Q: The target is a bacterial (S)-ureidoglycine aminohydrolase cupin domain-containing protein.

Target sequence: MEKVKVWKPTEEEIKKAKMWPTWSKEESVFDWYYDEPEQFYVVEGEVEVTLDDGTKVSFGAGNMVWFNASVKCTWNVKKKIFKHYSIG

Starting minibinder: QTVAEKVRSAREQYYNKQQAYYNAAASDMPRSRRYGIRMIGRNRRWFEAKLRELAEEYRRELAQ

Computed backbone of the complex, before any changes:
Amino acid sequence: MEKVKVWKPTEEEIKKAKMWPTWSKEESVFDWYYDEPEQFYVVEGEVEVTLDDGTKVSFGAGNMVWFNASVKCTWNVKKKIFKHYSIG
Amino acid sequence: QTVAEKVRSAREQYYNKQQAYYNAAASDMPRSRRYGIRMIGRNRRWFEAKLRELAEEYRRELAQ
């Protein structure tokens, strides 16, 4: 089962994503558990996520990102992130 | 990782998620508002359960 996807969204996907609520975080390292799937569009920032199996995934401004449920990871926010997200 | 470090990590995760959920609860989109309200409570219950779990772990460590 795929745990995370990162892609360059279409303009239509971006328009829809910008209607979603927002979240931001300064440079930091913190643990995160996804108890439900989440999709988000990154407006600003640079992040590296390490999955509990050691896999590393990077994303930043202009990316759409999807995480599956039951994913345990660590976020390393390298540059302040600002994102629009939708969960469920 | 010590129990104290685990508590700090859980508290940080709790607050980071609460930021997202309060933002959703304040959304103009009804679906996002309902989700945010639900998850504020669910996250609080998760944090409380995590703290109980870590307290039990600490007591076991003292018994060794």

A: Every structure and effect on binding here is a computed prediction, presumably a fair guess but never a measurement.

Q: What is your best estimate of whether N23H in the binder strengthens, weakens or preserves binding?

A: It weakens it greatly, by this estimate. Asn23, in the binder's first helix, hydrogen-bonds to the backbone of target Thr22. With histidine, the binder has no reliable placement on the target. The larger ring may be unable to reproduce the short amide's bond. The start remains the reference, the best design so far, on which each trial builds.

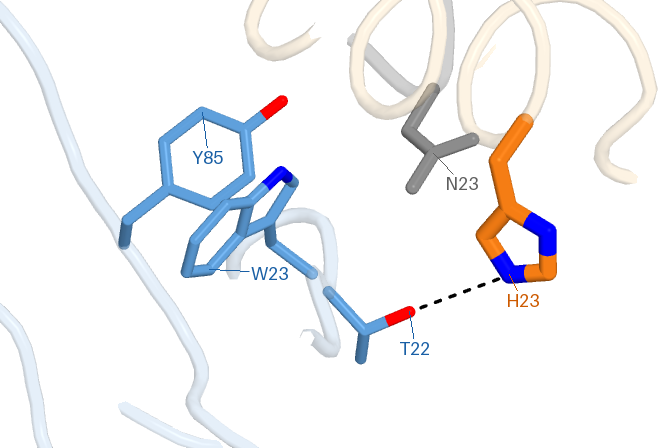
N23H beside target Thr22, Trp23 and Tyr85, with the old side chain gray, the new one orange and target residues blue. In every panel, a dashed line is a polar contact in that particular model; some don't hold up in repeat predictions, and the text doesn't count them.

Q: Could Y21M give the binder a tighter hold?

A: No, a far looser hold is predicted. Binder Tyr21, in the first helix, only grazes target Tyr85 and Ile87, yet methionine leaves the binding arrangement uncertain. Such faint contacts do not explain so large a loss.

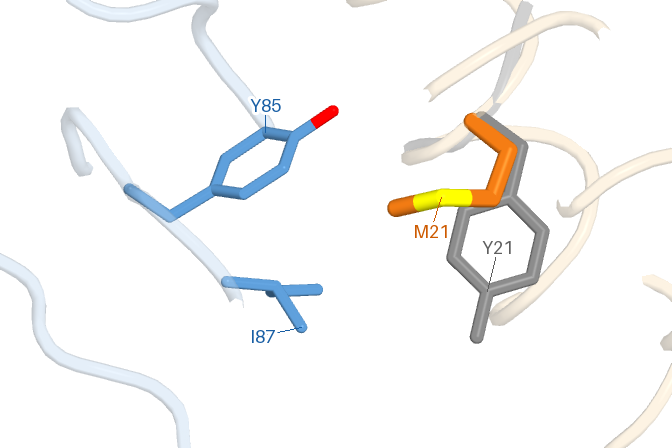
Y21M laid onto the earlier design's pose, near target Tyr85 and Ile87.

Q: What's the verdict on A20Q?

A: Favourable: predicted binding improves greatly. Ala20, in the binder's first helix, rests against target Trp23 and Tyr85, and its backbone hydrogen-bonds to that tyrosine. Glutamine keeps all this, reaches target Trp32, and hydrogen-bonds to target Glu38 and Lys83. It appears to fill an aromatic pocket while offering its amide to the charged groups there. This variant becomes the reference.

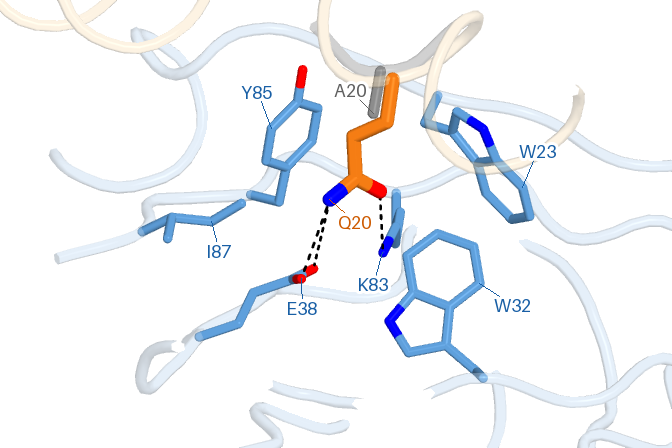
A20Q among target Trp23, Trp32, Glu38, Lys83 and Tyr85.

Q: Relative to that reference, would E12D with Q13R be expected to raise or lower binding?

A: Lower it, most likely, and by a lot. In the binder's first helix, Glu12 lies against target Phe30, a contact the shorter aspartate loses. Binder Gln13 lies along target Asp31 and Trp32 and hydrogen-bonds to the backbone of Tyr33, whereas arginine merely leans on Tyr33. A new bond from binder Gln19 to target Trp23 apparently cannot compensate, though neither mutation can be blamed alone.

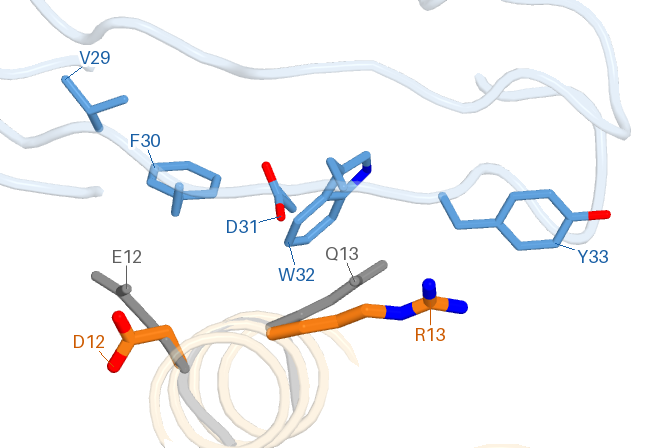
Q13R and E12D along the target stretch from Val29 to Tyr33.

Q: If we introduce Q13V and Y21V, should we expect the binder to improve?

A: No, expect a steep decline. Valine cannot make binder Gln13's side-chain bond to target Tyr33, and the other mutation removes a ring that skims target Asp35, Tyr85 and Ile87. No convincing complex emerges. Valine also suits helices poorly, so either change could contribute.

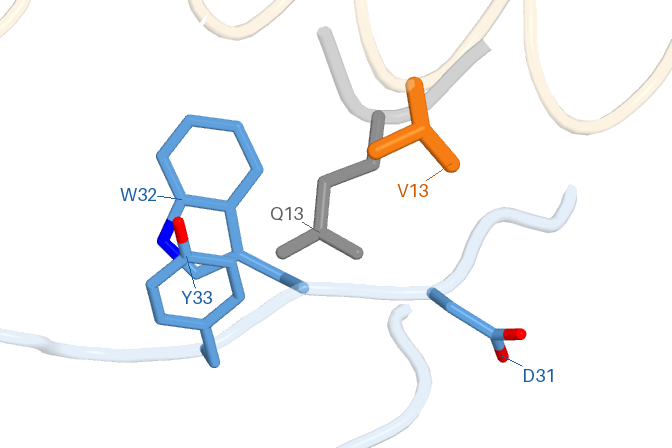
Q13V beside target Asp31, Trp32 and Tyr33.

Q: Would you estimate that N16W strengthens, weakens or preserves binding?

A: It weakens it severely, by this estimate. Asn16, in the binder's first helix, nestles among target Lys25, Phe30 and Trp32, hydrogen-bonding to Lys25 and, through its backbone, to target Trp23. The variant cannot be placed with confidence. Tryptophan is probably too bulky for this snug site.

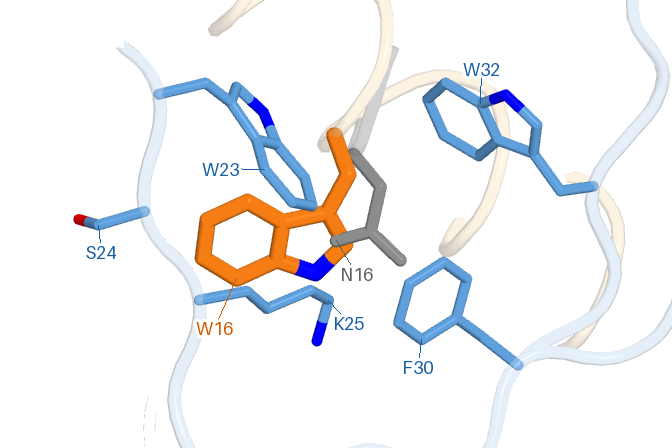
N16W among target Trp23, Lys25, Phe30 and Trp32.

Q: Could K17S with M29W tighten the hold?

A: No, the modelled hold is much looser. Lys17, in the binder's first helix, lies against target Trp32 and hydrogen-bonds to the backbone of Tyr33. Met29, in the binder's loop, touches target Met19 and Trp20. With both replaced, the binder's position is unclear. Serine may be too short, tryptophan too large, or both.

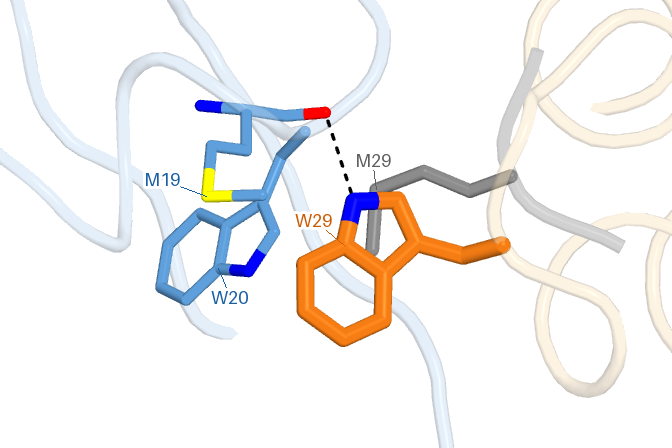
M29W near target Met19 and Trp20.

Q: What's the verdict on K17Y together with A24F?

A: Unfavourable, with much weaker predicted binding. Ala24, in the binder's first helix, sits close against target Tyr85 and bonds to it through its backbone, so phenylalanine may not fit. Tyrosine also lacks the flexible reach of binder Lys17 toward target Tyr33. There is no trustworthy complex to tell these possibilities apart.

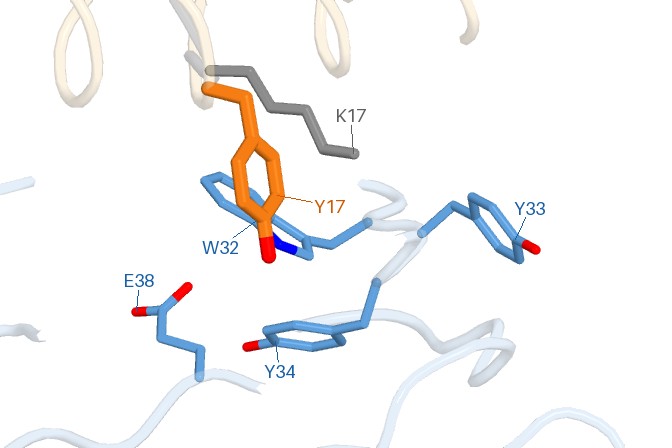
K17Y laid onto the earlier design's pose, near target Trp32, Tyr33, Tyr34 and Glu38.

Q: Would Q20I with R38N be expected to raise or lower binding?

A: Lower it sharply, most likely. Isoleucine cannot supply binder Gln20's hydrogen bonds to target Glu38 and Lys83. Neutral asparagine cannot replace the salt bridge from Arg38, in the binder's second helix, to target Glu36. The variant finds no dependable docking position, and either loss might be responsible.

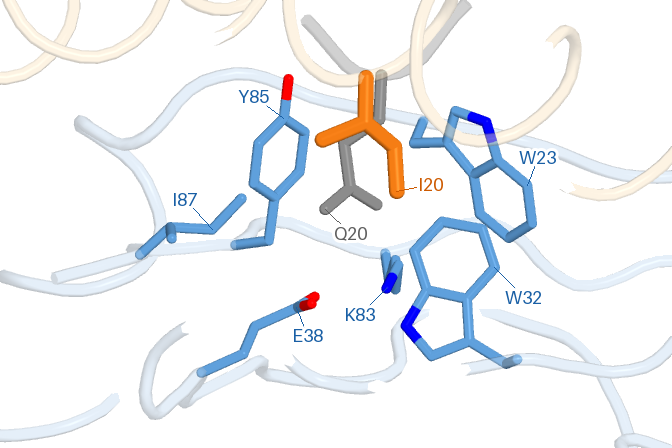
Q20I among target Trp23, Trp32, Glu38, Lys83 and Tyr85.

Q: Should we expect an improvement from M29Q?

A: No, expect no meaningful change. Binder Met29 touches target Met19 and Trp20. Glutamine gives up Trp20 but stays against Met19 and hydrogen-bonds to its backbone, apparently an even trade. The reference still carries only A20Q.

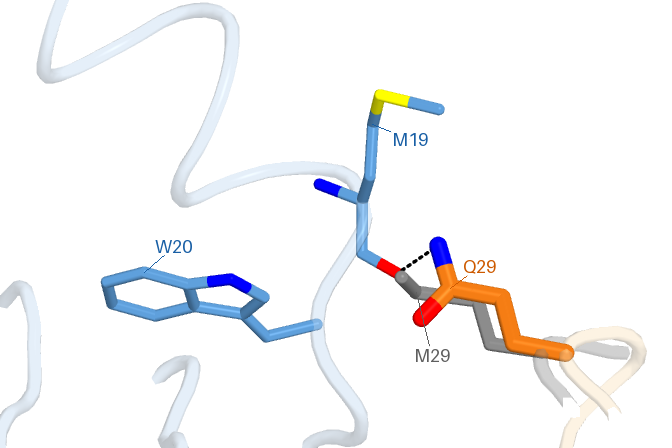
M29Q beside target Met19 and Trp20.

Q: What is your estimate for E12F combined with K17H?

A: Binding weakens greatly, by this estimate. The pair replaces binder Glu12, next to target Phe30, and binder Lys17, next to target Trp32 and Tyr33. Rings might seem suited to this aromatic surface, but no credible bound arrangement results. Histidine may lack lysine's reach, though its effect is not isolated.

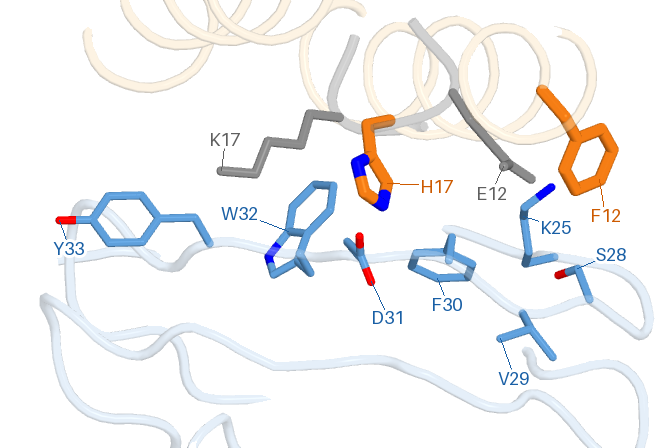
K17H and E12F near target Lys25, Phe30, Trp32 and Tyr33.

Q: Could E12D with S32Q give a tighter hold?

A: Yes, a tighter hold is predicted. Ser32, in the binder's second helix, touches only target Pro21. Glutamine also packs against target Ser86 and hydrogen-bonds to it and to the backbone of target Ile87. Binder Asp12 again loses target Phe30, but binder Lys17 gains a salt bridge to target Asp35, and binder Tyr21 settles against Ile87.

The wider contact plausibly helps, though the credit belongs to the pair, and both enter the reference. Since E12D is tolerated here, Q13R looks the likelier cause of the earlier decline.

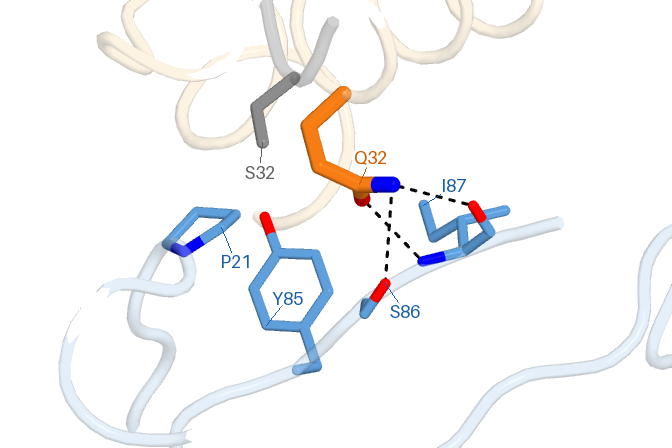
S32Q beside target Pro21, Tyr85, Ser86 and Ile87.

Q: What's the verdict on L51M?

A: Neutral. Predicted binding is essentially unchanged. Neither leucine nor methionine at this site in the binder's second helix makes lasting contact with the target, and the two are similarly hydrophobic. The reference keeps Leu51.

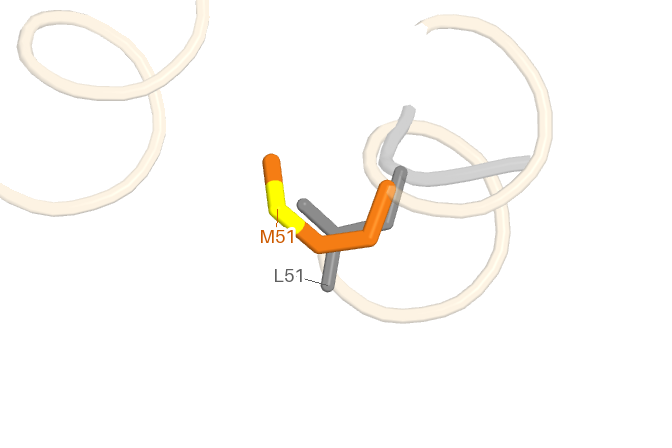
L51M, with no target residue close enough to be drawn.

Q: Relative to the reference, is Q13M predicted to raise or lower binding?

A: Lower it, most likely. Methionine covers target Asp31, Trp32 and Tyr33 but lacks binder Gln13's hydrogen bond to the Tyr33 backbone. Binder Asn16 gains contact with target Trp23, while binder Met39 and Arg42 stop packing against target Asp35. As the two side chains are similar in length, the amide seems to be what matters. Gln13 stays.

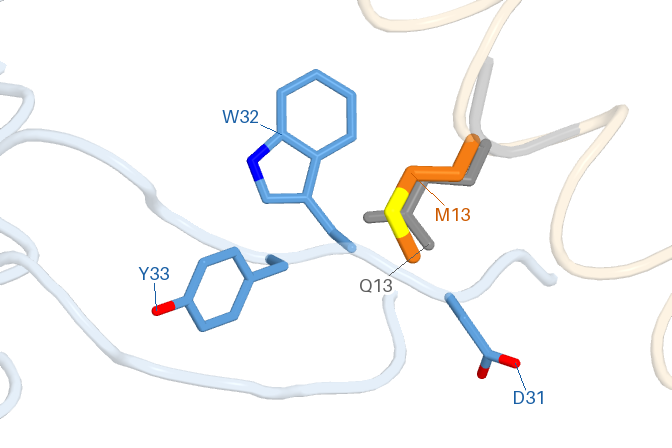
Q13M beside target Asp31, Trp32 and Tyr33.

Q: If we introduce Q20M and M29L, should the binder improve?

A: No, expect a decline. Binder Met20 keeps the aromatic contacts and also touches target Glu38 and Ile87, but loses glutamine's hydrogen bonds to target Glu38 and Lys83. Binder Arg42 loses its salt bridge to target Asp35. Binder Leu29 meets target Trp20 just as methionine does, so suspicion falls on Q20M, without proof.

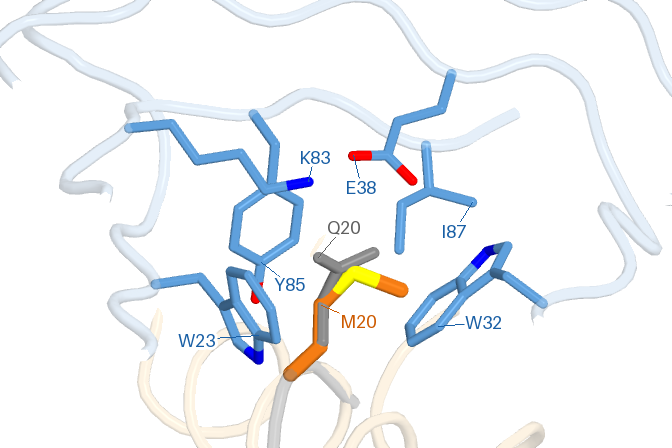
Q20M among target Trp23, Trp32, Glu38, Lys83, Tyr85 and Ile87.

Q: Would you expect Q13N and R38K together to strengthen, weaken or preserve binding?

A: They weaken it greatly, by this estimate. Binder Asn13 bonds to the backbone of target Asp31 instead of Tyr33 and loses glutamine's packing. Binder Lys38 hardly reaches target Glu36, arginine's salt-bridge partner. Links from binder Ser9, Asn16 and Lys17 to target Asp31, Phe30 and Asp35, respectively, also vanish, although binder Arg31 gains a bond to the backbone of target Gly88. Both swaps keep similar chemistry on a shorter side chain, suggesting that reach matters.

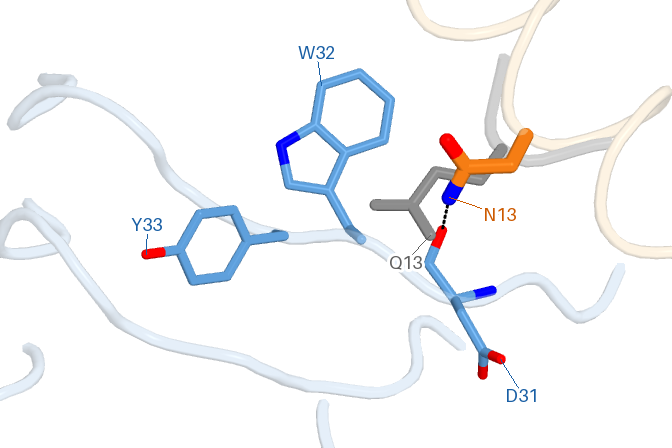
Q13N beside target Asp31, Trp32 and Tyr33.

Q: Could Q32I tighten the hold?

A: No, the computed hold stays similar. Isoleucine keeps binder Gln32's packing against target Pro21 and Ser86 but drops its hydrogen bonds. Binder Arg31 engages target Gly88, while binder Arg42 lets go of target Asp35. Those hydrogen bonds therefore seem dispensable, and packing may count for more here. The reference retains Gln32.

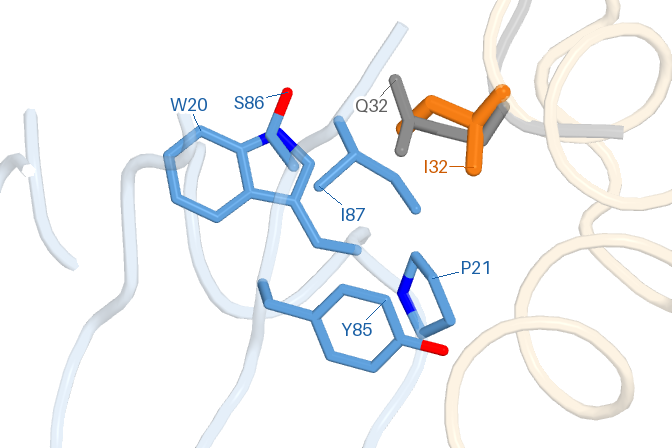
Q32I near target Trp20, Pro21, Ser86 and Ile87.

Q: What's the verdict on K17V?

A: Unfavourable, with far weaker predicted binding. Binder Lys17 lies against target Trp32, bonds to the Tyr33 backbone and pairs with target Asp35. With valine, the bound position is unresolved. Losing both the long chain and its charged tip is the probable cause, in keeping with the earlier paired replacements of this lysine.

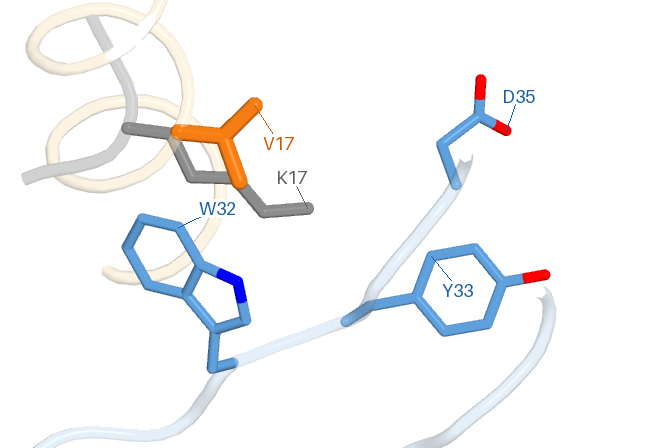
K17V beside target Trp32, Tyr33 and Asp35.

Q: Would Y35I be expected to raise or lower binding?

A: Raise it, most likely. Tyr35, in the binder's second helix, touches target Ile87 and Gly88. Isoleucine keeps only Ile87, and binder Arg31 takes up contact with Gly88. A compact hydrophobic side chain may fit better here, though the contacts only partly explain the gain. Y35I joins the reference.

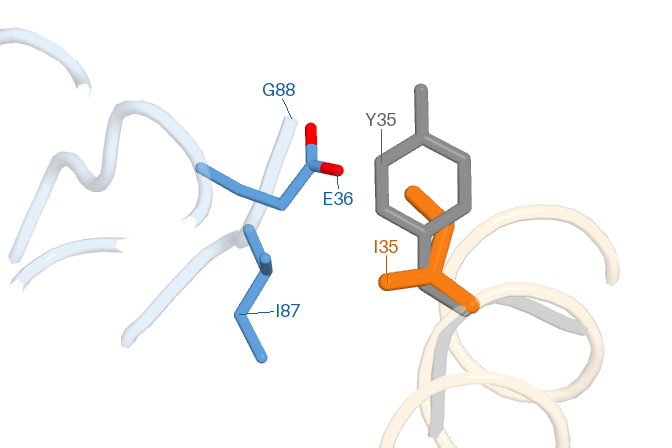
Y35I near target Glu36, Ile87 and Gly88.

Q: Which design ranks best overall?

A: The one carrying E12D, A20Q, S32Q and Y35I. It is predicted to bind far better than the start, with a confidently modelled interface.

Its sequence: QTVAEKVRSARDQYYNKQQQYYNAAASDMPRQRRIGIRMIGRNRRWFEAKLRELAEEYRRELAQ

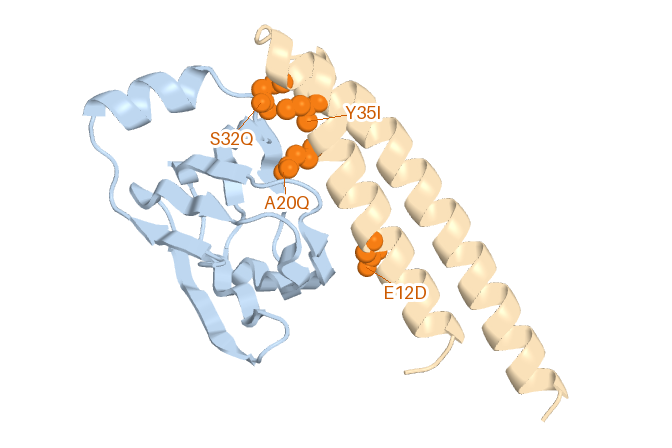
The whole final complex, with the target pale blue, the binder pale orange and side chains that differ from the start as orange spheres.

Q: What does this target want from a binder?

A: The predictions favour a first helix whose side chains lie against the target's aromatic rings and end in polar groups. Binder Gln20 is the clearest case, packing among target Trp23, Trp32 and Tyr85 while bonding to Glu38 and Lys83. Binder Gln13 and Lys17 both pack against target Trp32 and bond to the Tyr33 backbone, with the lysine also pairing with target Asp35. Small amides are favoured at binder positions 16 and 23, and tyrosine at 21 despite its modest contact.

In the second helix, they favour isoleucine at 35 against target Ile87, and either glutamine or isoleucine at 32 against target Pro21 and Ser86. Binder Arg38 and Arg42 complement target Glu36 and Asp35, though neither is varied alone. Binder position 29 tolerates glutamine, and 51 tolerates methionine.

The predictions argue against putting rings at binder positions 16 and 23, shortening Lys17, or exchanging Gln13 for a hydrophobic residue. On the less certain evidence of paired mutations, they also discourage hydrophobic residues at 20, bulk at 24 and shorter side chains at 13 and 38.